# Fitting a minibinder to a DUF1330 protein from Streptomyces palmae

How does a small helical protein grip a surface where greasy side chains, charged groups and bare backbone lie side by side? Covering nonpolar atoms releases water and is generally favorable, but a polar group stripped of water needs a new partner. That is the problem posed by this site on the DUF1330 domain-containing protein of Streptomyces palmae, which is built from strands, loops and a helix. All structures and effects described here are predictions, and none comes from measurement.

Target sequence: MADLPPGAHPRRDRGLRPPGPLRDHPPHHHAPDRRREDLTVMSAYVIAEAELTGDPRVVADYSAKLVSTIEPHGGRYLVRGAPWQVLEGESKAFTGVIEFPTPQAARRWYESPAYQEILPLRARNTRGTIMIFEGVSAP

Starting binder, 71 residues: MYDTPRELLEATPDLDDLERAANELARSPRGAKFLSRLVFYLLGDAQGISPERRAAAIEIVIEAFDRAARR

Predicted complex (target, then binder):
Amino acid sequence: MADLPPGAHPRRDRGLRPPGPLRDHPPHHHAPDRRREDLTVMSAYVIAEAELTGDPRVVADYSAKLVSTIEPHGGRYLVRGAPWQVLEGESKAFTGVIEFPTPQAARRWYESPAYQEILPLRARNTRGTIMIFEGVSAP
Amino acid sequence: MYDTPRELLEATPDLDDLERAANELARSPRGAKFLSRLVFYLLGDAQGISPERRAAAIEIVIEAFDRAARR
Repeated sequence: MADLPPGAHPRRDRGLRPPGPLRDHPPHHHAPDRRREDLTVMSAYVIAEAELTGDPRVVADYSAKLVSTIEPHGGRYLVRGAPWQVLEGESKAFTGVIEFPTPQAARRWYESPAYQEILPLRARNTRGTIMIFEGVSAP
Repeated sequence: MYDTPRELLEATPDLDDLERAANELARSPRGAKFLSRLVFYLLGDAQGISPERRAAAIEIVIEAFDRAARR
């Protein structure tokens, strides 16, 4: 164990065990599990912006099928539609925000067979971007 | 020109007026961009619009795009 976290306290472990070779190692604060960085799971957000370039009926078909593809991965829409008002600059016609429990869940959704099957309905009839963002710390 | 899709819909309660506005808008790149906003507004959770008016408005916009594409 090469690094020492700047830490509150290095106390703990001298577990009493059956007799055996004594290990003269100062107790470490709970550090054998390095995925401690996973203690706070950030939500992720798929943010899409698009202009219509094709048939709105095909895009409507996509929209109707979309929700069933995101729910199995824990996703839910937070924003879906046109801007209520554009305060500065120019926006795309559509903004969507889908919340997922993790960025990995969002990527699994995007790559899922169910989503990939309907993806052409959107991609052939819109132009824009779709991105995964990691959220900031939640309370 | 209106700032938002809701303002256009409120100003054109008569579907004939909406149709005329949509056909005019579809003739320019700026107006076509506004119609795209209207489409996504209607496809989203646009509150305060009856299902019948939503459906009619979508068809009006589709026809406006089709007419513009034939130019």

Each variant makes one or more replacements in the binder and is compared with the reference, the best design up to that point.

## Helices 3 and 4 around target L52

Q: What does S36E, in helix 3, do to the starting design?

A: Computed binding goes up. The serine only grazes target L52 and A93. The longer glutamate lies against both, reaches target E51 and hydrogen-bonds to the L52 backbone. That bond and the closer fit probably outweigh the lost salt bridge between binder K33 and target E90. S36E enters the reference.

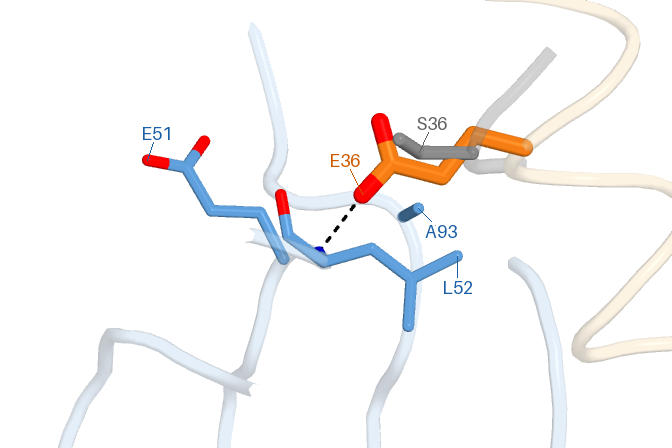
S36E beside target E51, L52 and A93, with the old side chain in gray, the new one in orange and target residues in blue. In every panel, a dashed line is a polar contact in that particular model; the text goes by what most predictions agree on, which may be fewer bonds.

Q: One turn along the helix, what comes of trimming a side chain with V39A?

A: Predicted affinity is lower. The valine brushes target L52, while alanine makes no lasting contact. Binder R37 gains target A82, but E36 loses target E51 and F65 loses L52, so the valine may help to seat its neighbors. V39 stays.

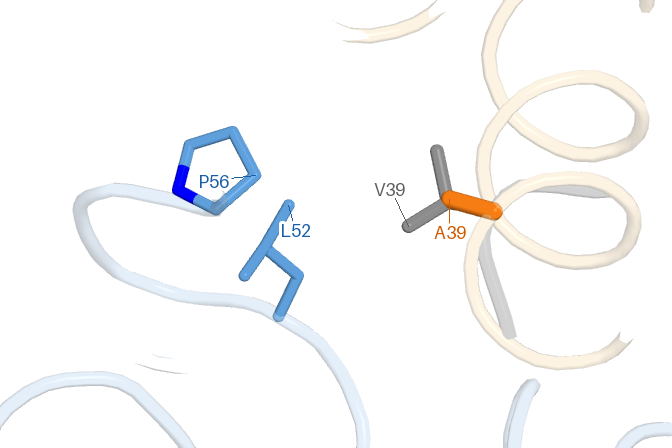
V39A with target L52 and P56.

Q: How does F65Y, which adds a hydroxyl to a ring in helix 4, compare?

A: It is superior by the score. Phenylalanine rests on target L52, and tyrosine spans both L52 and P56, although binder E59 gives up its salt bridge to target R57. No hydrogen bond to the target appears, so broader nonpolar coverage is the likelier cause. F65Y is carried forward.

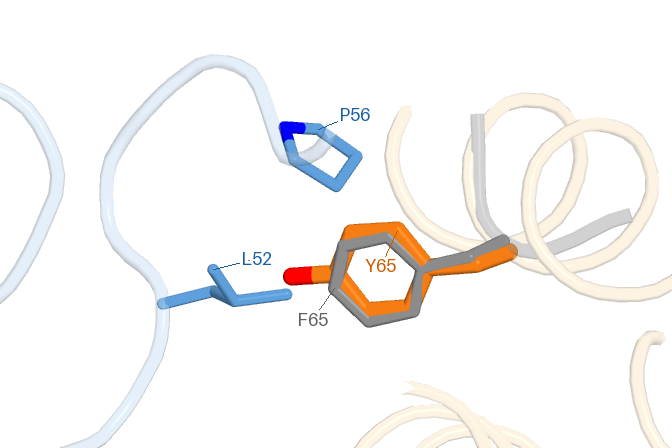
F65Y with target L52 and P56.

Q: What happens when helix 3 takes E36S/R37Y?

A: The pair is predicted to diminish binding. Tyrosine gives up the arginine's hydrogen bond to the target P83 backbone, but covers target A82, P83 and A93 and bonds to S91. Binder V39 also settles against target L52. Serine, however, forfeits the L52 backbone bond and the contact with target E51. That may be the greater cost, though this variant cannot separate the two replacements. Neither is kept.

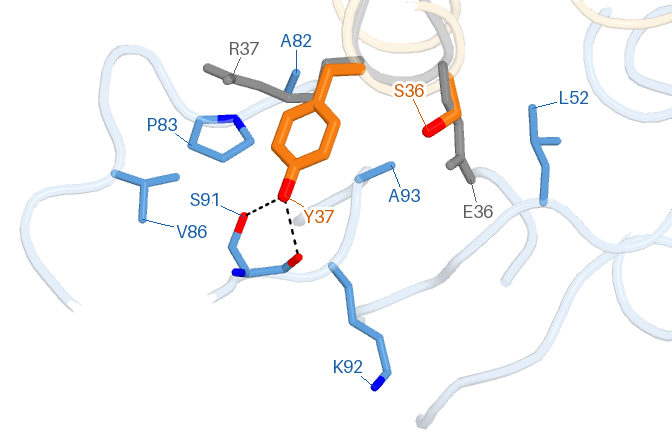
E36S/R37Y with target residues including L52, A82, P83, S91 and A93.

Q: And if two side chains of helix 4 shrink, in I62V/Y65A?

A: Computed binding goes down sharply. Valine still meets target P56 and R57, as isoleucine does, but alanine abandons L52 and P56. Binder D66 also loses its salt bridge to R57. The missing ring is the natural suspect, although I62V may share the blame. The reference stands.

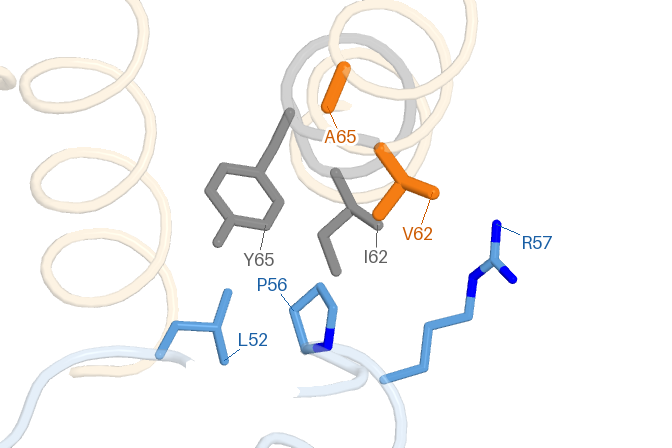
I62V/Y65A with target L52, P56 and R57.

## Helix 3 along the target's loops

Q: What is the effect of reversing a charge with R37E?

A: It is predicted to be beneficial. Arginine touches target A93 and hydrogen-bonds to the P83 backbone. Glutamate drops that bond and lies against target A82 and A93, while binder K33 gains a bond to the target S91 backbone. The new acid forms no salt bridge with the target, so the benefit may be partly indirect. R37E joins the reference.

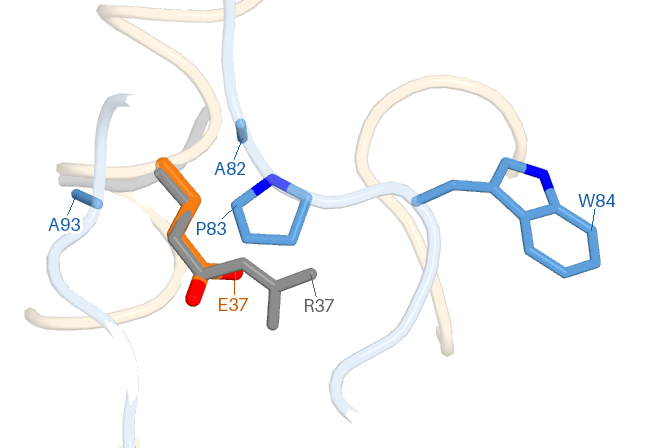
R37E with target A82, P83, W84 and A93.

Q: Does it matter which basic residue sits nearby, as in K33R?

A: The replacement is predicted to be neutral. Arginine keeps the bond to the target S91 backbone, adds others to the S91 side chain and K92 backbone, and leans on K92 and A93. Binder F40 and L43 gain contacts too. Exposed hydrogen bonds compete with water, which may be why the extra ones bring no advantage. K33 remains.

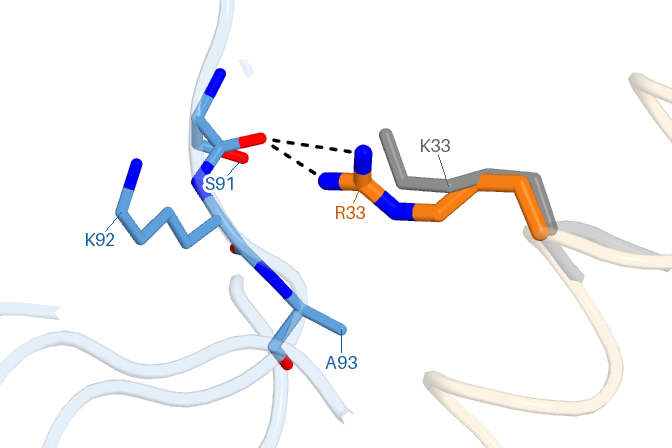
K33R with target S91, K92 and A93.

## The nonpolar patch and its rim

Q: What follows from E36R/I62V, one replacement in each of helices 3 and 4?

A: Predicted affinity is far lower, and the binder can no longer be placed reliably, so new contacts cannot be read. Glutamate accepts a hydrogen bond from the target L52 backbone, a role that arginine's side chain cannot fill. This could explain the fall, but the smaller side chain at 62, previously against target P56 and R57, may contribute. Both are discarded.

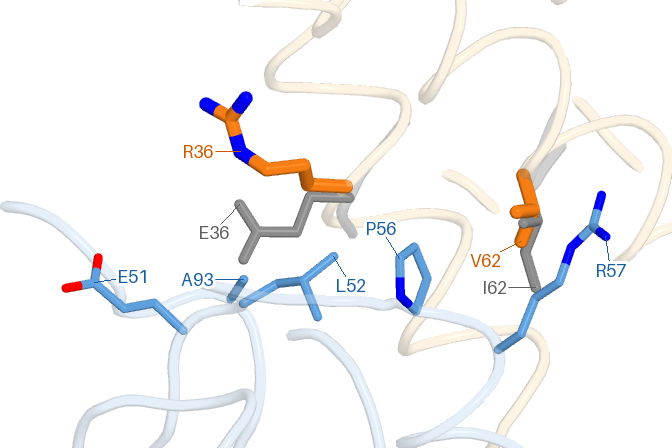
E36R/I62V with target E51, L52, P56, R57 and A93.

Q: How does F40M/D66N fare?

A: It is inferior by the score. Methionine touches target L52, A93 and F94 just as phenylalanine does, but a flexible chain may fill that space less well than a flat ring. Asparagine removes a negative charge near target R57 and loses its faint contact there. Binder E63 also loses its salt bridge to R57, while L43 gains target V59. Either replacement could be responsible, and neither is adopted.

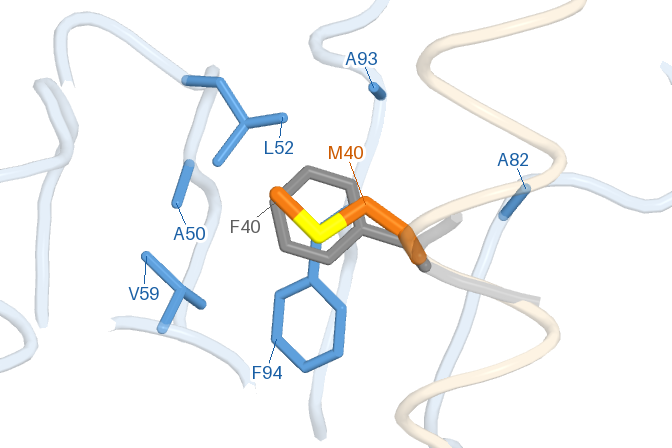
F40M with target residues including L52, A93 and F94.

Q: What does a bulkier side chain in helix 4, A55I, bring?

A: It is predicted to be deleterious. Neither residue holds a stable contact with the target, and binder F40 even gains target E51, so the contacts do not explain the result. Isoleucine does suit a helix less well than alanine. A55 is retained.

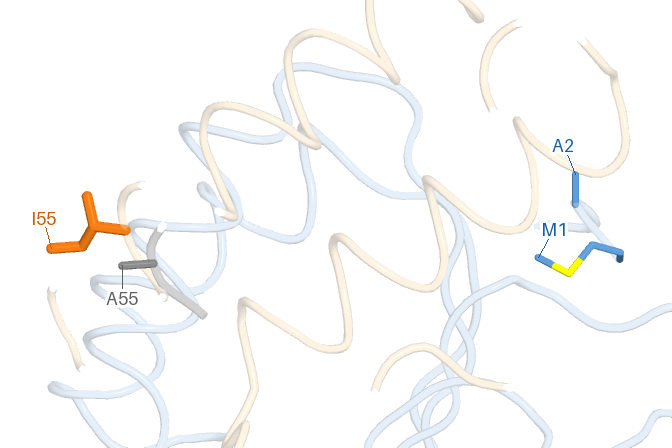
A55I with target M1 and A2.

Q: Suppose helix 3 receives two isoleucines, F40I/L43I?

A: Computed binding goes down steeply. I40 keeps the ring's partners and adds target G81 and A82. I43 keeps target A60 but loses both the leucine's contact with S63 and its backbone hydrogen bond to that residue. Branching close to the backbone may spoil the fit at either position. Touching more residues is no guarantee of a better design, and the pair is dropped.

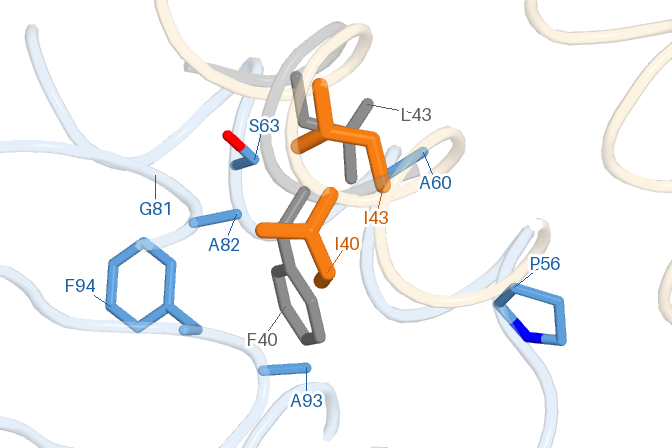
F40I/L43I with target residues including A60, S63, G81, A82, A93 and F94.

Q: What about exchanging an acid for a ring in helix 4, with E59Y?

A: Computed binding is essentially unchanged. In this reference the glutamate has no persistent target partner, and tyrosine finds none either, which fits the lack of effect. E59 stays.

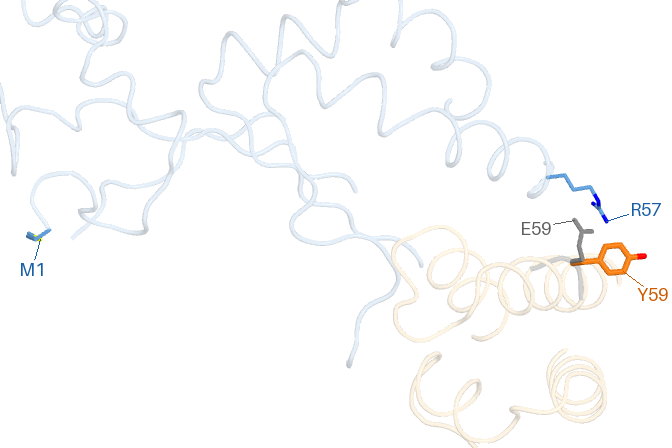
E59Y with target M1 and R57.

Q: Where does K33M/I62L leave the design?

A: Far inferior by the score. Methionine cannot make the lysine's hydrogen bond to the target S91 backbone and lifts away from the target. Leucine still meets target P56 and R57, though with a different shape. The lost bond is the visible change, but its share of the cost is unknown. Neither replacement is kept.

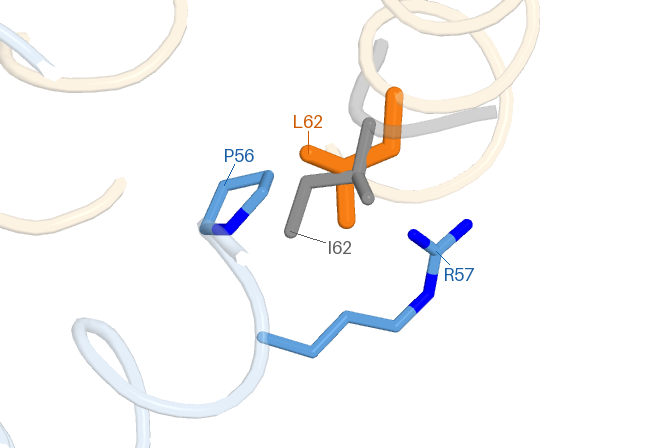
I62L with target P56 and R57.

Q: What does F40T do on its own?

A: It is predicted to diminish binding severely, and no trustworthy binding arrangement emerges. A small, polar threonine probably cannot replace the ring that covers target L52, A93 and F94. Because this replacement stands alone, it shows directly how much the prediction depends on position 40. F40 remains.

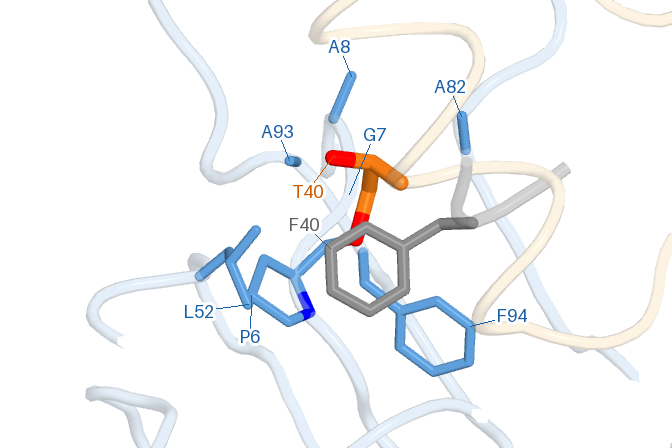
F40T with target residues including L52, A93 and F94.

Q: And E36S, this time without a partner?

A: Predicted affinity is lower. Serine touches target L52 but loses E51, A93 and the backbone hydrogen bond. This mirrors S36E and suggests that the position needs both reach and a hydrogen-bond acceptor. E36 is retained.

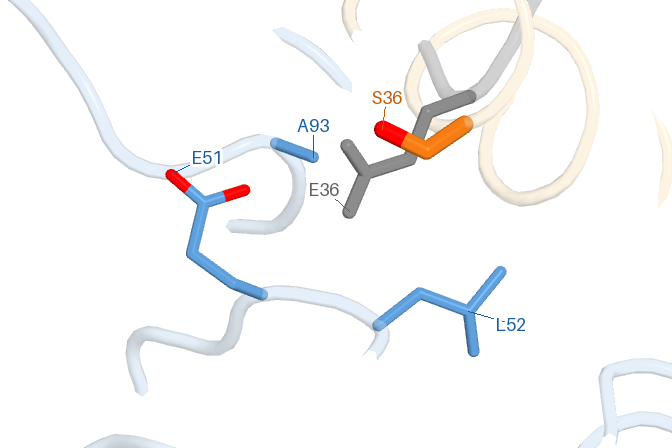
E36S with target E51, L52 and A93.

Q: How does the design respond to a larger side chain in L43Y?

A: The replacement is predicted to be strongly deleterious. Tyrosine keeps target A60 but loses S63, backbone bond included, and the whole binder shifts. Binder T4 gains target W84, while Y65 leaves target P56 and E63 loses its salt bridge to R57. The ring seems to fit poorly against the target helix. L43 stays.

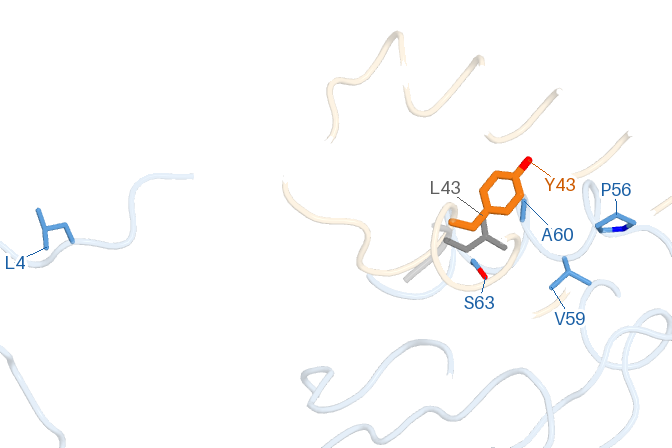
L43Y with target residues including P56, V59, A60 and S63.

## The binder's N-terminal loop and helix 4

Q: What results from T4N/D66E, at two widely separated positions?

A: The pair is predicted to boost binding. Threonine only skims target W84, whereas asparagine rests against it and hydrogen-bonds to its backbone. Aspartate hardly reaches target P56 and R57, but the longer glutamate forms a salt bridge with R57, as binder E63 loses its own. E66 also comes near the like charge of target D55. Binder P5 gains target A82, and L43 gains V59. Both replacements enter the reference, and the credit cannot be divided.

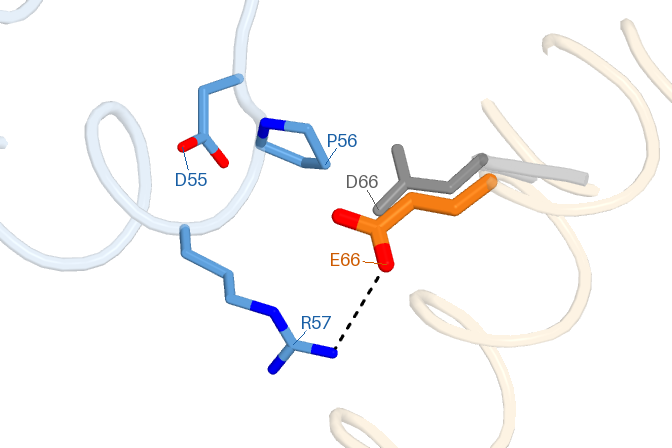
D66E with target D55, P56 and R57.

Q: Next door in the loop, what does removing a charge with D3A do?

A: Predicted affinity is about the same. Aspartate and alanine both make only glancing contact with target W84, so the charge appears to matter little. D3 remains.

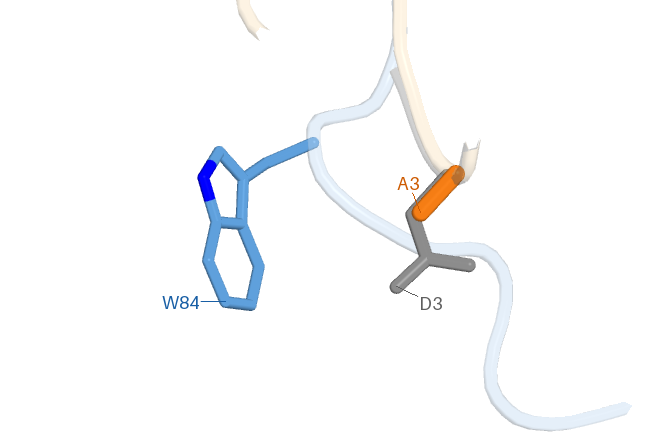
D3A with target W84.

## The interface as a whole

The best design carries T4N/S36E/R37E/F65Y/D66E. It is far superior to the start by the score, and its interface is modelled with confidence.

Final binder: MYDNPRELLEATPDLDDLERAANELARSPRGAKFLEELVFYLLGDAQGISPERRAAAIEIVIEAYERAARR

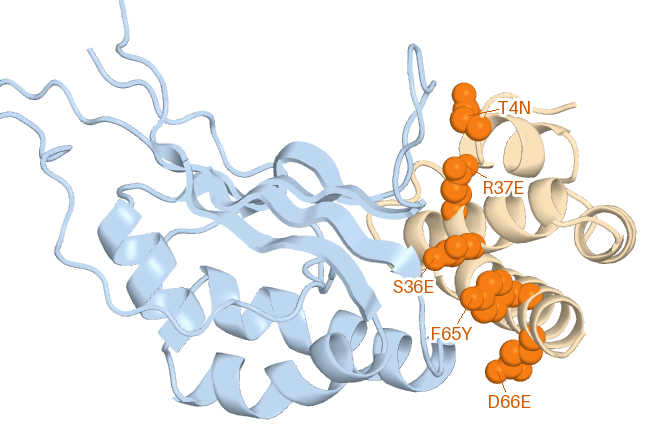
The final complex, with the target in pale blue, the binder in pale orange and side chains that differ from the start as orange spheres.

The predictions favor a nonpolar center: phenylalanine at binder position 40 over target L52, A93 and F94, tyrosine at 65 across L52 and P56, and leucine at 43 against the target helix, with valine kept at 39. Isoleucine at 62 covers target P56 and R57, though it is never tested alone.

Around that center, they favor polar side chains that reach the target's backbone: glutamate at 36 for L52, and lysine or arginine at 33 for S91. Glutamate is preferred to arginine at 37. Asparagine at 4, bonded to target W84, and glutamate at 66, paired with target R57, are supported as a pair. Positions 3 and 59 tolerate the replacements tried.

The predictions argue against shortening the side chain at 36 or 39, giving up the ring at 40 and, probably, at 65, and putting tyrosine at 43 or isoleucine at 55. On this surface, extra contacts alone are not enough to raise predicted affinity.